Researcher: The target is the NFACT RNA-binding domain-containing protein from Candidatus Pacearchaeota.

Target sequence: MADLKKFRCFSTSNGKLVAGGKSAEQNEELLKKHLDRENIVLHTAMPGSPFCIIKAKKREILKQDIKEAAVFCAKYSQAWKKSKNKKDIEVHYFLGSDIFKTKDMKLGTFGVKKFRKITAKKEDIESF

Starting minibinder: NADHMLVYPPLGEDGNIVPIAVPPFTDEQMREFVRLLRAMTPEQLEELQERGERVTIEDARRVLAQ

In silico complex, binder last:
Amino acid sequence: MADLKKFRCFSTSNGKLVAGGKSAEQNEELLKKHLDRENIVLHTAMPGSPFCIIKAKKREILKQDIKEAAVFCAKYSQAWKKSKNKKDIEVHYFLGSDIFKTKDMKLGTFGVKKFRKITAKKEDIESF
Amino acid sequence: NADHMLVYPPLGEDGNIVPIAVPPFTDEQMREFVRLLRAMTPEQLEELQERGERVTIEDARRVLAQ
């Protein structure tokens, strides 16, 4: 297992490791060097979000893992930290395999063919 | 399952990125859209992002031509 200690990390209640970038450089490194096709990637729908990865195979990832990872992603987003009136935060998530890449595309700009939405509830973010 | 796709523009130094919601693109359309974004200035990218959801290739071409 790659050493992820530099990233912001937590383990879900089901034992899945989640890693989040703490800066633009870490977000890029996480996506370039630590993303497998069957991992789930999360990013809020708002600016200033970490990219977060659930480091597990898709078939092992439970919905509760995604819910907890979404709360983690939202907790460390600028949309949450700088908000005067805390509110629920919409989070996008997708599989590494749903990232659209070509030989000419570098990670700095990429498309996602398929994604889903999950709401990180204010109460869950506050208690995280 | 969303009724649109996402495109993440280039990651900036501050990491302040907004995904762009687009209609379901074919692979060819996605390649073209990404090419257009890479040619844009930061001001053009910001204008495009302010258009909201379902940003089309024609929207991107119009912004780039300005």

Modeller: All structures and effects here are model-based predictions, untested by experiment.

Researcher: Does p.Asn1Tyr/p.Leu6Phe/p.Leu37Phe weaken the binder's hold on the target?

Modeller: Yes, predicted binding is far weaker, so the starting design remains the template. Binder Leu6 normally rests against target His92, Val112 and Phe115, while Asn1 and Leu37 are peripheral. With three new aromatics, no reliable pose emerges, and blame cannot be assigned.

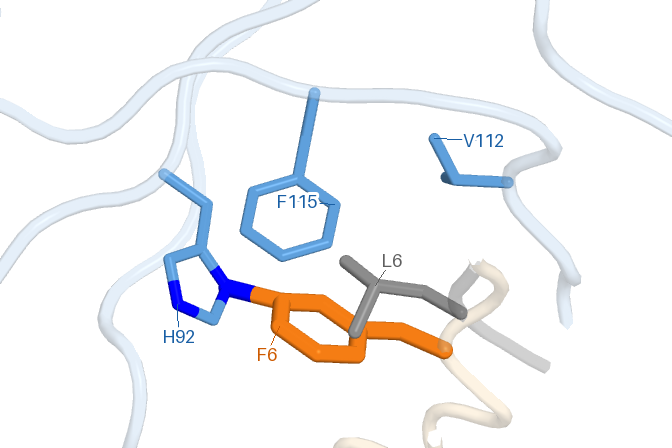
The p.Leu6Phe site beside target His92, Val112 and Phe115, with the old side chain gray, the new one orange and target residues blue. Only one of the repeated predictions is pictured each time, with dashes for its possible hydrogen bonds; only those that persist from model to model count as bonds in the text.

Researcher: What would you expect from p.Gly12Phe?

Modeller: Expect roughly unchanged binding, and the same template. Either residue in this binder loop only grazes target Ala24, so the ring finds little to bury itself against.

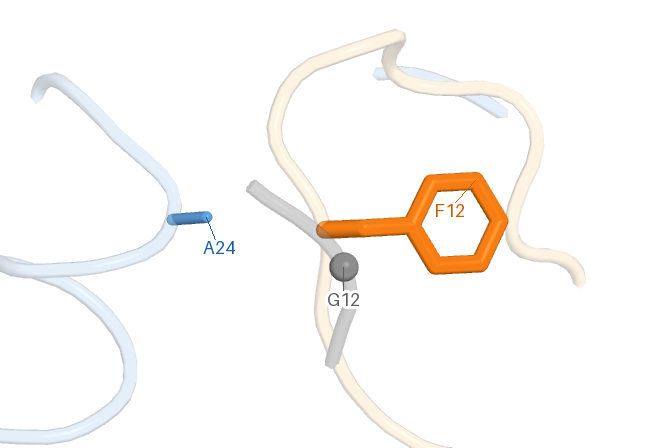
The p.Gly12Phe substitution near target Ala24.

Researcher: In what direction, if any, would p.Ala2Tyr/p.Met5Glu/p.Pro10Leu move binding?

Modeller: Sharply downward, by prediction, so the template stays. The original residues touch target Phe115, Lys113 and Thr109, respectively. Glutamate beside lysine might seem attractive, but this candidate has no dependable pose to examine.

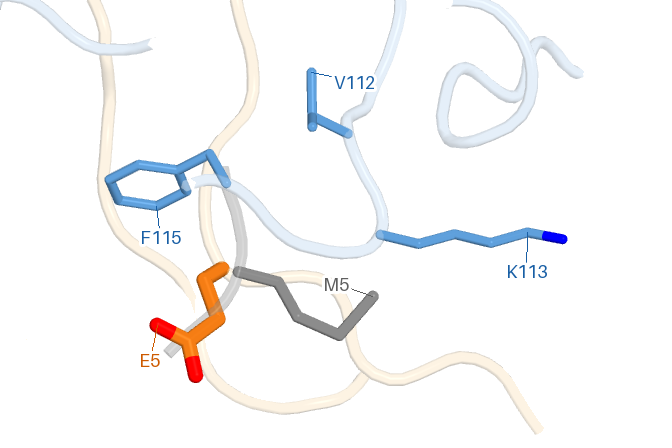
The p.Met5Glu site with target Val112, Lys113 and Phe115.

Researcher: Does p.Arg38Asn make it a weaker binder?

Modeller: No, a stronger one in the model, and this becomes the template. In the binder's first helix, arginine leans on target Thr109, whereas asparagine hydrogen-bonds to it. A short, neutral amide may suit this lysine-bearing target loop better than a long positive side chain.

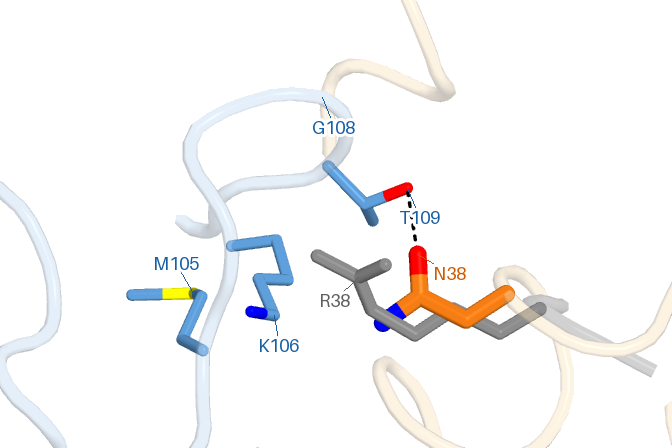
The p.Arg38Asn substitution near target Met105, Lys106, Gly108 and Thr109.

Researcher: What would you expect from p.Ile20Leu/p.Ala21Val/p.Gln49Tyr?

Modeller: Expect much stronger binding, probably; all three carry forward. None of these positions had a steady contact. Now Val21, on the binder's second strand, meets target Phe115, while Tyr49, on its second helix, covers target Pro47 and hydrogen-bonds to the Ala45 backbone. Leu20 stays uninvolved. The pose also shifts, bringing binder Leu6 against target Phe94, so no single substitution earns the credit.

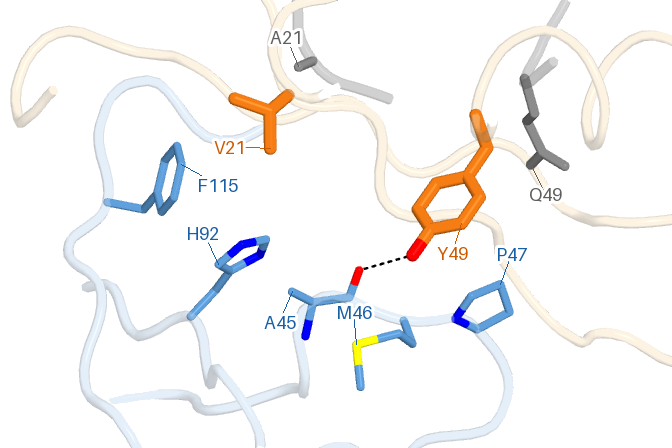
The p.Gln49Tyr/p.Ala21Val substitutions with target Ala45, Pro47, His92 and Phe115.

Researcher: Which way, if any, would p.Ala2Val/p.Asp14Leu/p.Arg31Met move binding?

Modeller: Downward, the model suggests, so they are dropped. Binder position 2 still skims target Lys114 and Phe115, and position 14 loses its faint touch on target Ala24. Methionine cannot keep binder Arg31's salt bridge with target Asp104, which may contribute, though that change is not isolated.

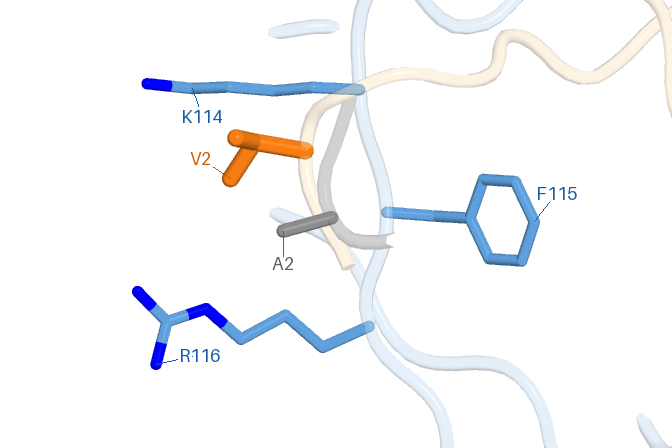
The p.Ala2Val substitution near target Lys114, Phe115 and Arg116.

Researcher: Does p.Val34Ile weaken binding?

Modeller: Yes, it is predicted to be far weaker, and valine stays. On the binder's first helix, valine fits against target Asp104 and Met105; isoleucine keeps only Met105. The pose shifts, pulling binder His4 off target Phe115 and binder Met5 off target Phe100 and Lys113. The extra carbon may be hard to accommodate in this particular template.

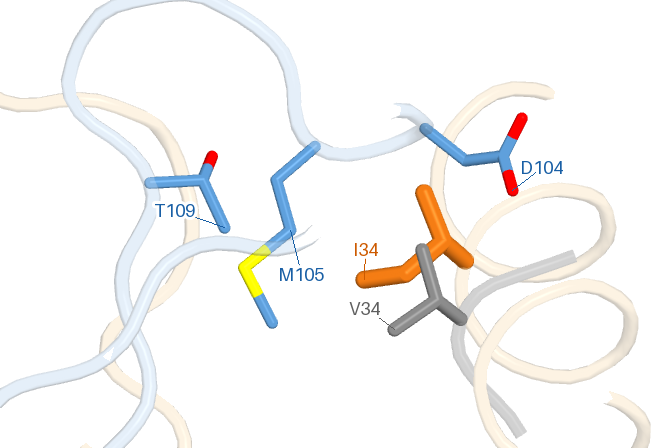
The p.Val34Ile substitution with target Asp104, Met105 and Thr109.

Researcher: What would you expect from p.Pro9Lys/p.Ile17Thr/p.Val18Ile?

Modeller: Expect stronger binding, probably, making this the template. On the binder's strands, Lys9 lies against target Thr109, which proline hardly reached, and Ile18 gains target Pro47. Thr17 keeps target Phe51 but gives up His43. Binder Asn16 also settles against target Pro47 and Gly48. Broader packing plausibly explains the joint gain.

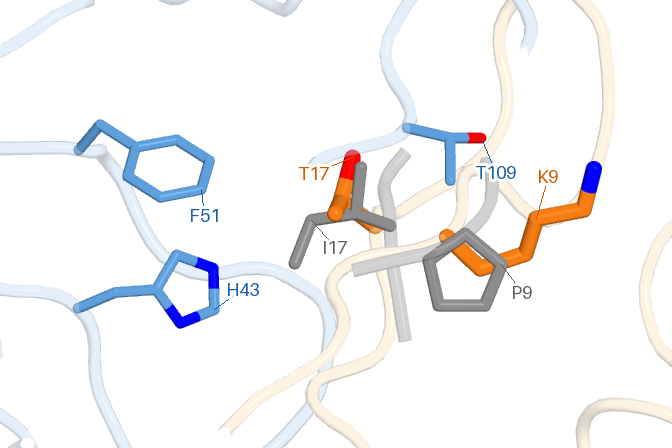
The p.Ile17Thr/p.Pro9Lys substitutions with target His43, Phe51 and Thr109.

Researcher: In what direction, if any, would p.Arg31Tyr move binding?

Modeller: Neither; predicted binding stays put, as does the template. Binder Arg31 now only brushes target Asp104, and tyrosine does likewise, so there is no salt bridge to lose.

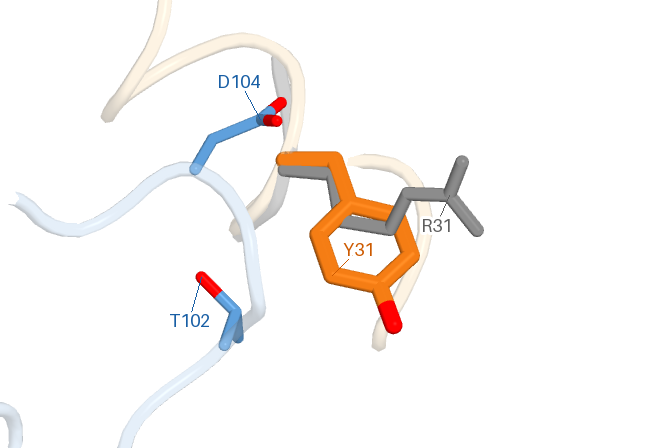
The p.Arg31Tyr substitution near target Thr102 and Asp104.

Researcher: Does p.Tyr8Ala/p.Pro10Ile/p.Asn16Leu make it a weaker binder?

Modeller: Yes, far weaker in the prediction, so none is kept. Tyr8, on the binder's first strand, nestles among target His43, Phe51, Phe94, Phe110 and Val112. Alanine retains only Phe110, including the backbone hydrogen bond. Binder Ile10 gains target Phe51 and a backbone bond to Gly108, while Leu16 keeps asparagine's contacts. Emptying that largely aromatic pocket is the likeliest cost.

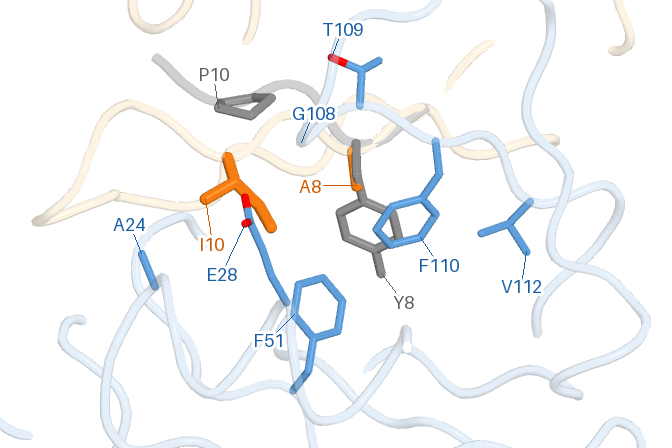
The p.Tyr8Ala/p.Pro10Ile substitutions with target Phe51, Gly108, Phe110 and Val112.

Researcher: What would you expect from p.Leu6Ile/p.Tyr8Arg/p.Arg31Glu?

Modeller: Expect weaker binding, likely; the template stands. Binder Arg8 reaches target His43 and Phe110 and hydrogen-bonds to the Thr44 backbone, but loses Phe51, Phe94 and Val112. Binder Ile6 also loses target Phe94, and position 31 remains marginal. Both strand residues keep their backbone bonds, which points to poorer hydrophobic packing.

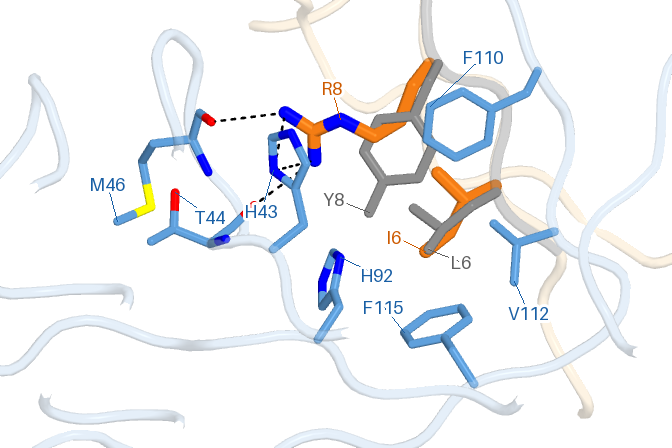
The p.Tyr8Arg/p.Leu6Ile substitutions with target His43, Thr44, His92, Phe110 and Val112.

Researcher: Which way, if any, would p.Tyr8Glu/p.Pro19Asp/p.Arg31Val move binding?

Modeller: Steeply downward, as modelled, so all are discarded. Binder Glu8 hydrogen-bonds to target Thr109, abandoning the pocket and the backbone bond to Phe110. Binder position 19 trades packing on target Ala45, Met46 and Pro47 for hydrogen bonds to His43 and His92. Val31 stays peripheral. The new polar contacts apparently cannot replace the lost nonpolar ones.

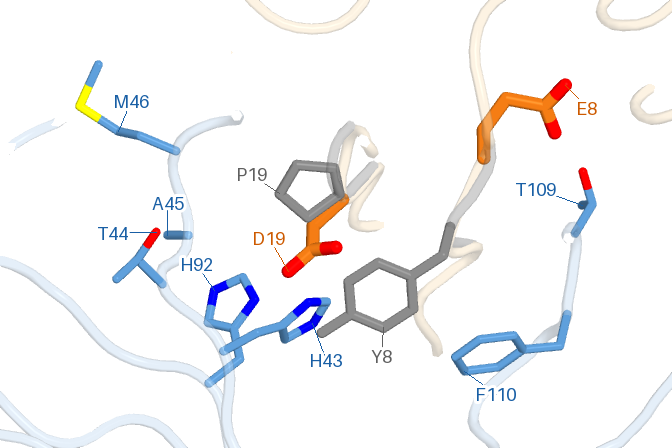
The p.Tyr8Glu/p.Pro19Asp substitutions with target His43, Ala45, His92, Thr109 and Phe110.

Researcher: Does p.Arg35Phe weaken binding?

Modeller: No, predicted binding is about the same, and arginine stays. Its salt bridge from the binder's first helix to target Asp104 disappears, and phenylalanine finds no lasting partner. That bridge seems to add little, perhaps because water competes for both charges.

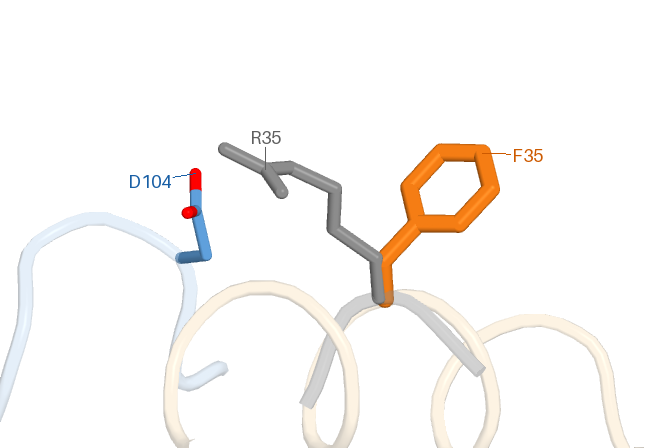
The p.Arg35Phe substitution near target Asp104.

Researcher: What would you expect from p.Tyr49Ser?

Modeller: Expect roughly unchanged binding, so the template holds. Serine loses the hydrogen bond to target Ala45 and scarcely reaches Pro47. The tyrosine therefore looks dispensable here, despite arriving with a large predicted gain.

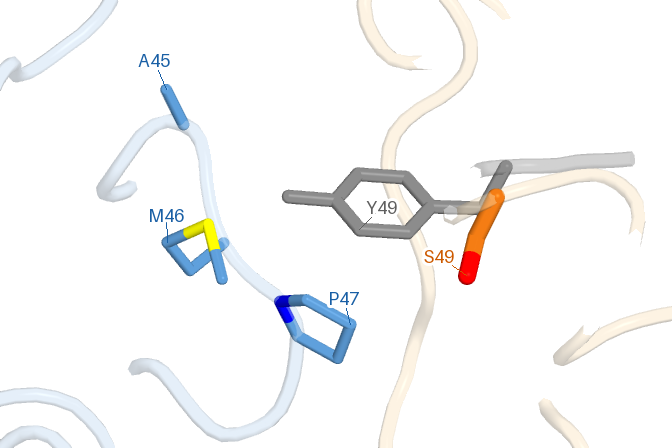
The p.Tyr49Ser substitution with target Ala45, Met46 and Pro47.

Researcher: In what direction, if any, would p.His4Thr/p.Val21Glu/p.Val34Ile move binding?

Modeller: No appreciable direction is predicted, and none carries forward. Binder Thr4 and Glu21 both retain target Phe115. Glu21 adds a hydrogen bond to target His92 and a salt bridge to Lys117, possibly offset by repulsion from Glu90. Binder Ile34 now keeps both target Asp104 and Met105, so its earlier penalty seems to depend on context.

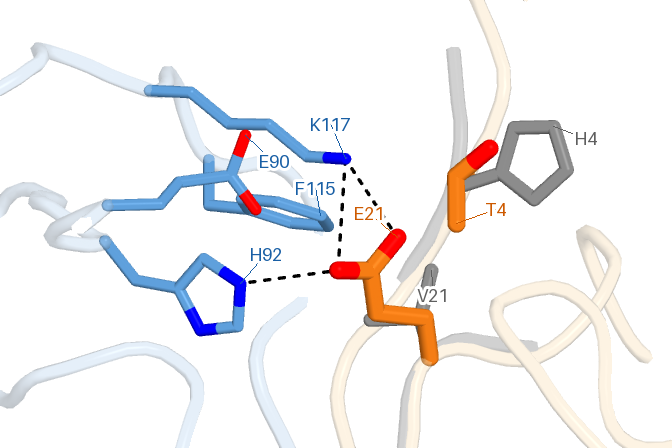
The p.Val21Glu/p.His4Thr substitutions with target Glu90, His92, Phe115 and Lys117.

Researcher: Does p.Leu6Phe/p.Asn38Tyr/p.Glu53Val make it a weaker binder?

Modeller: Yes, much weaker by prediction, so the template is unchanged. Binder Phe6 keeps its backbone bond but loses target Phe94. Tyr38 swaps a hydrogen bond to the target's Asp104 backbone for bonds to Lys106 and Thr109. Val53 removes a binder loop's salt bridge to target Lys117, along with repulsion from Glu90. Their separate costs are unresolved.

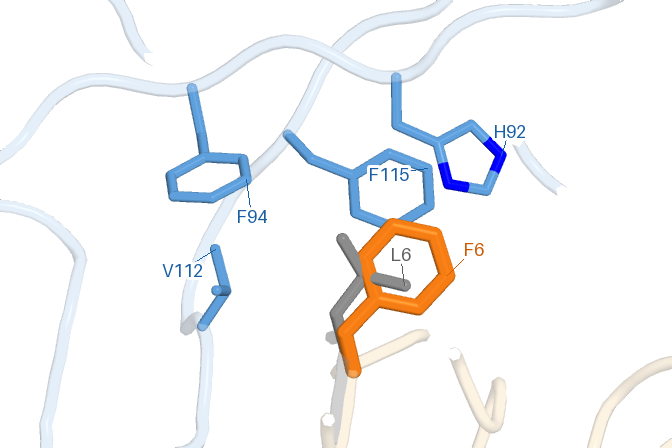
The p.Leu6Phe substitution with target His92, Phe94, Val112 and Phe115.

Researcher: Which design comes out best overall?

Modeller: The one carrying p.Pro9Lys/p.Ile17Thr/p.Val18Ile/p.Ile20Leu/p.Ala21Val/p.Arg38Asn/p.Gln49Tyr. Its interface is confidently modelled, and its predicted binding far exceeds the starting design's.

Final sequence: NADHMLVYKPLGEDGNTIPLVVPPFTDEQMREFVRLLNAMTPEQLEELYERGERVTIEDARRVLAQ

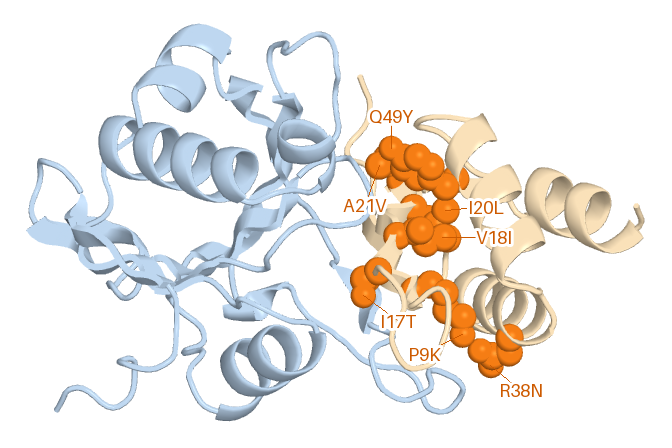
The final complex, with the target pale blue, the binder pale orange and side chains that differ from the start as orange spheres.

Researcher: What does this target want from a binder?

Modeller: The predictions favor a strand pairing with the backbone of target Phe110 and Val112. It should offer leucine at binder position 6, against target His92, Phe94 and Phe115, and tyrosine at 8, filling the neighboring aromatic pocket. Every candidate replacing either fares worse, though always alongside other substitutions.

Around that core, they favor nonpolar binder residues at 18 and 19 against target Pro47, and a short amide at 38 beside the target's Asp104 to Thr109 loop. Valine is the safer choice at binder position 34, while 12, 31, 35 and 49 tolerate the single changes tried. Avoid small or charged residues at 8, and avoid trading hydrophobic packing for extra hydrogen bonds.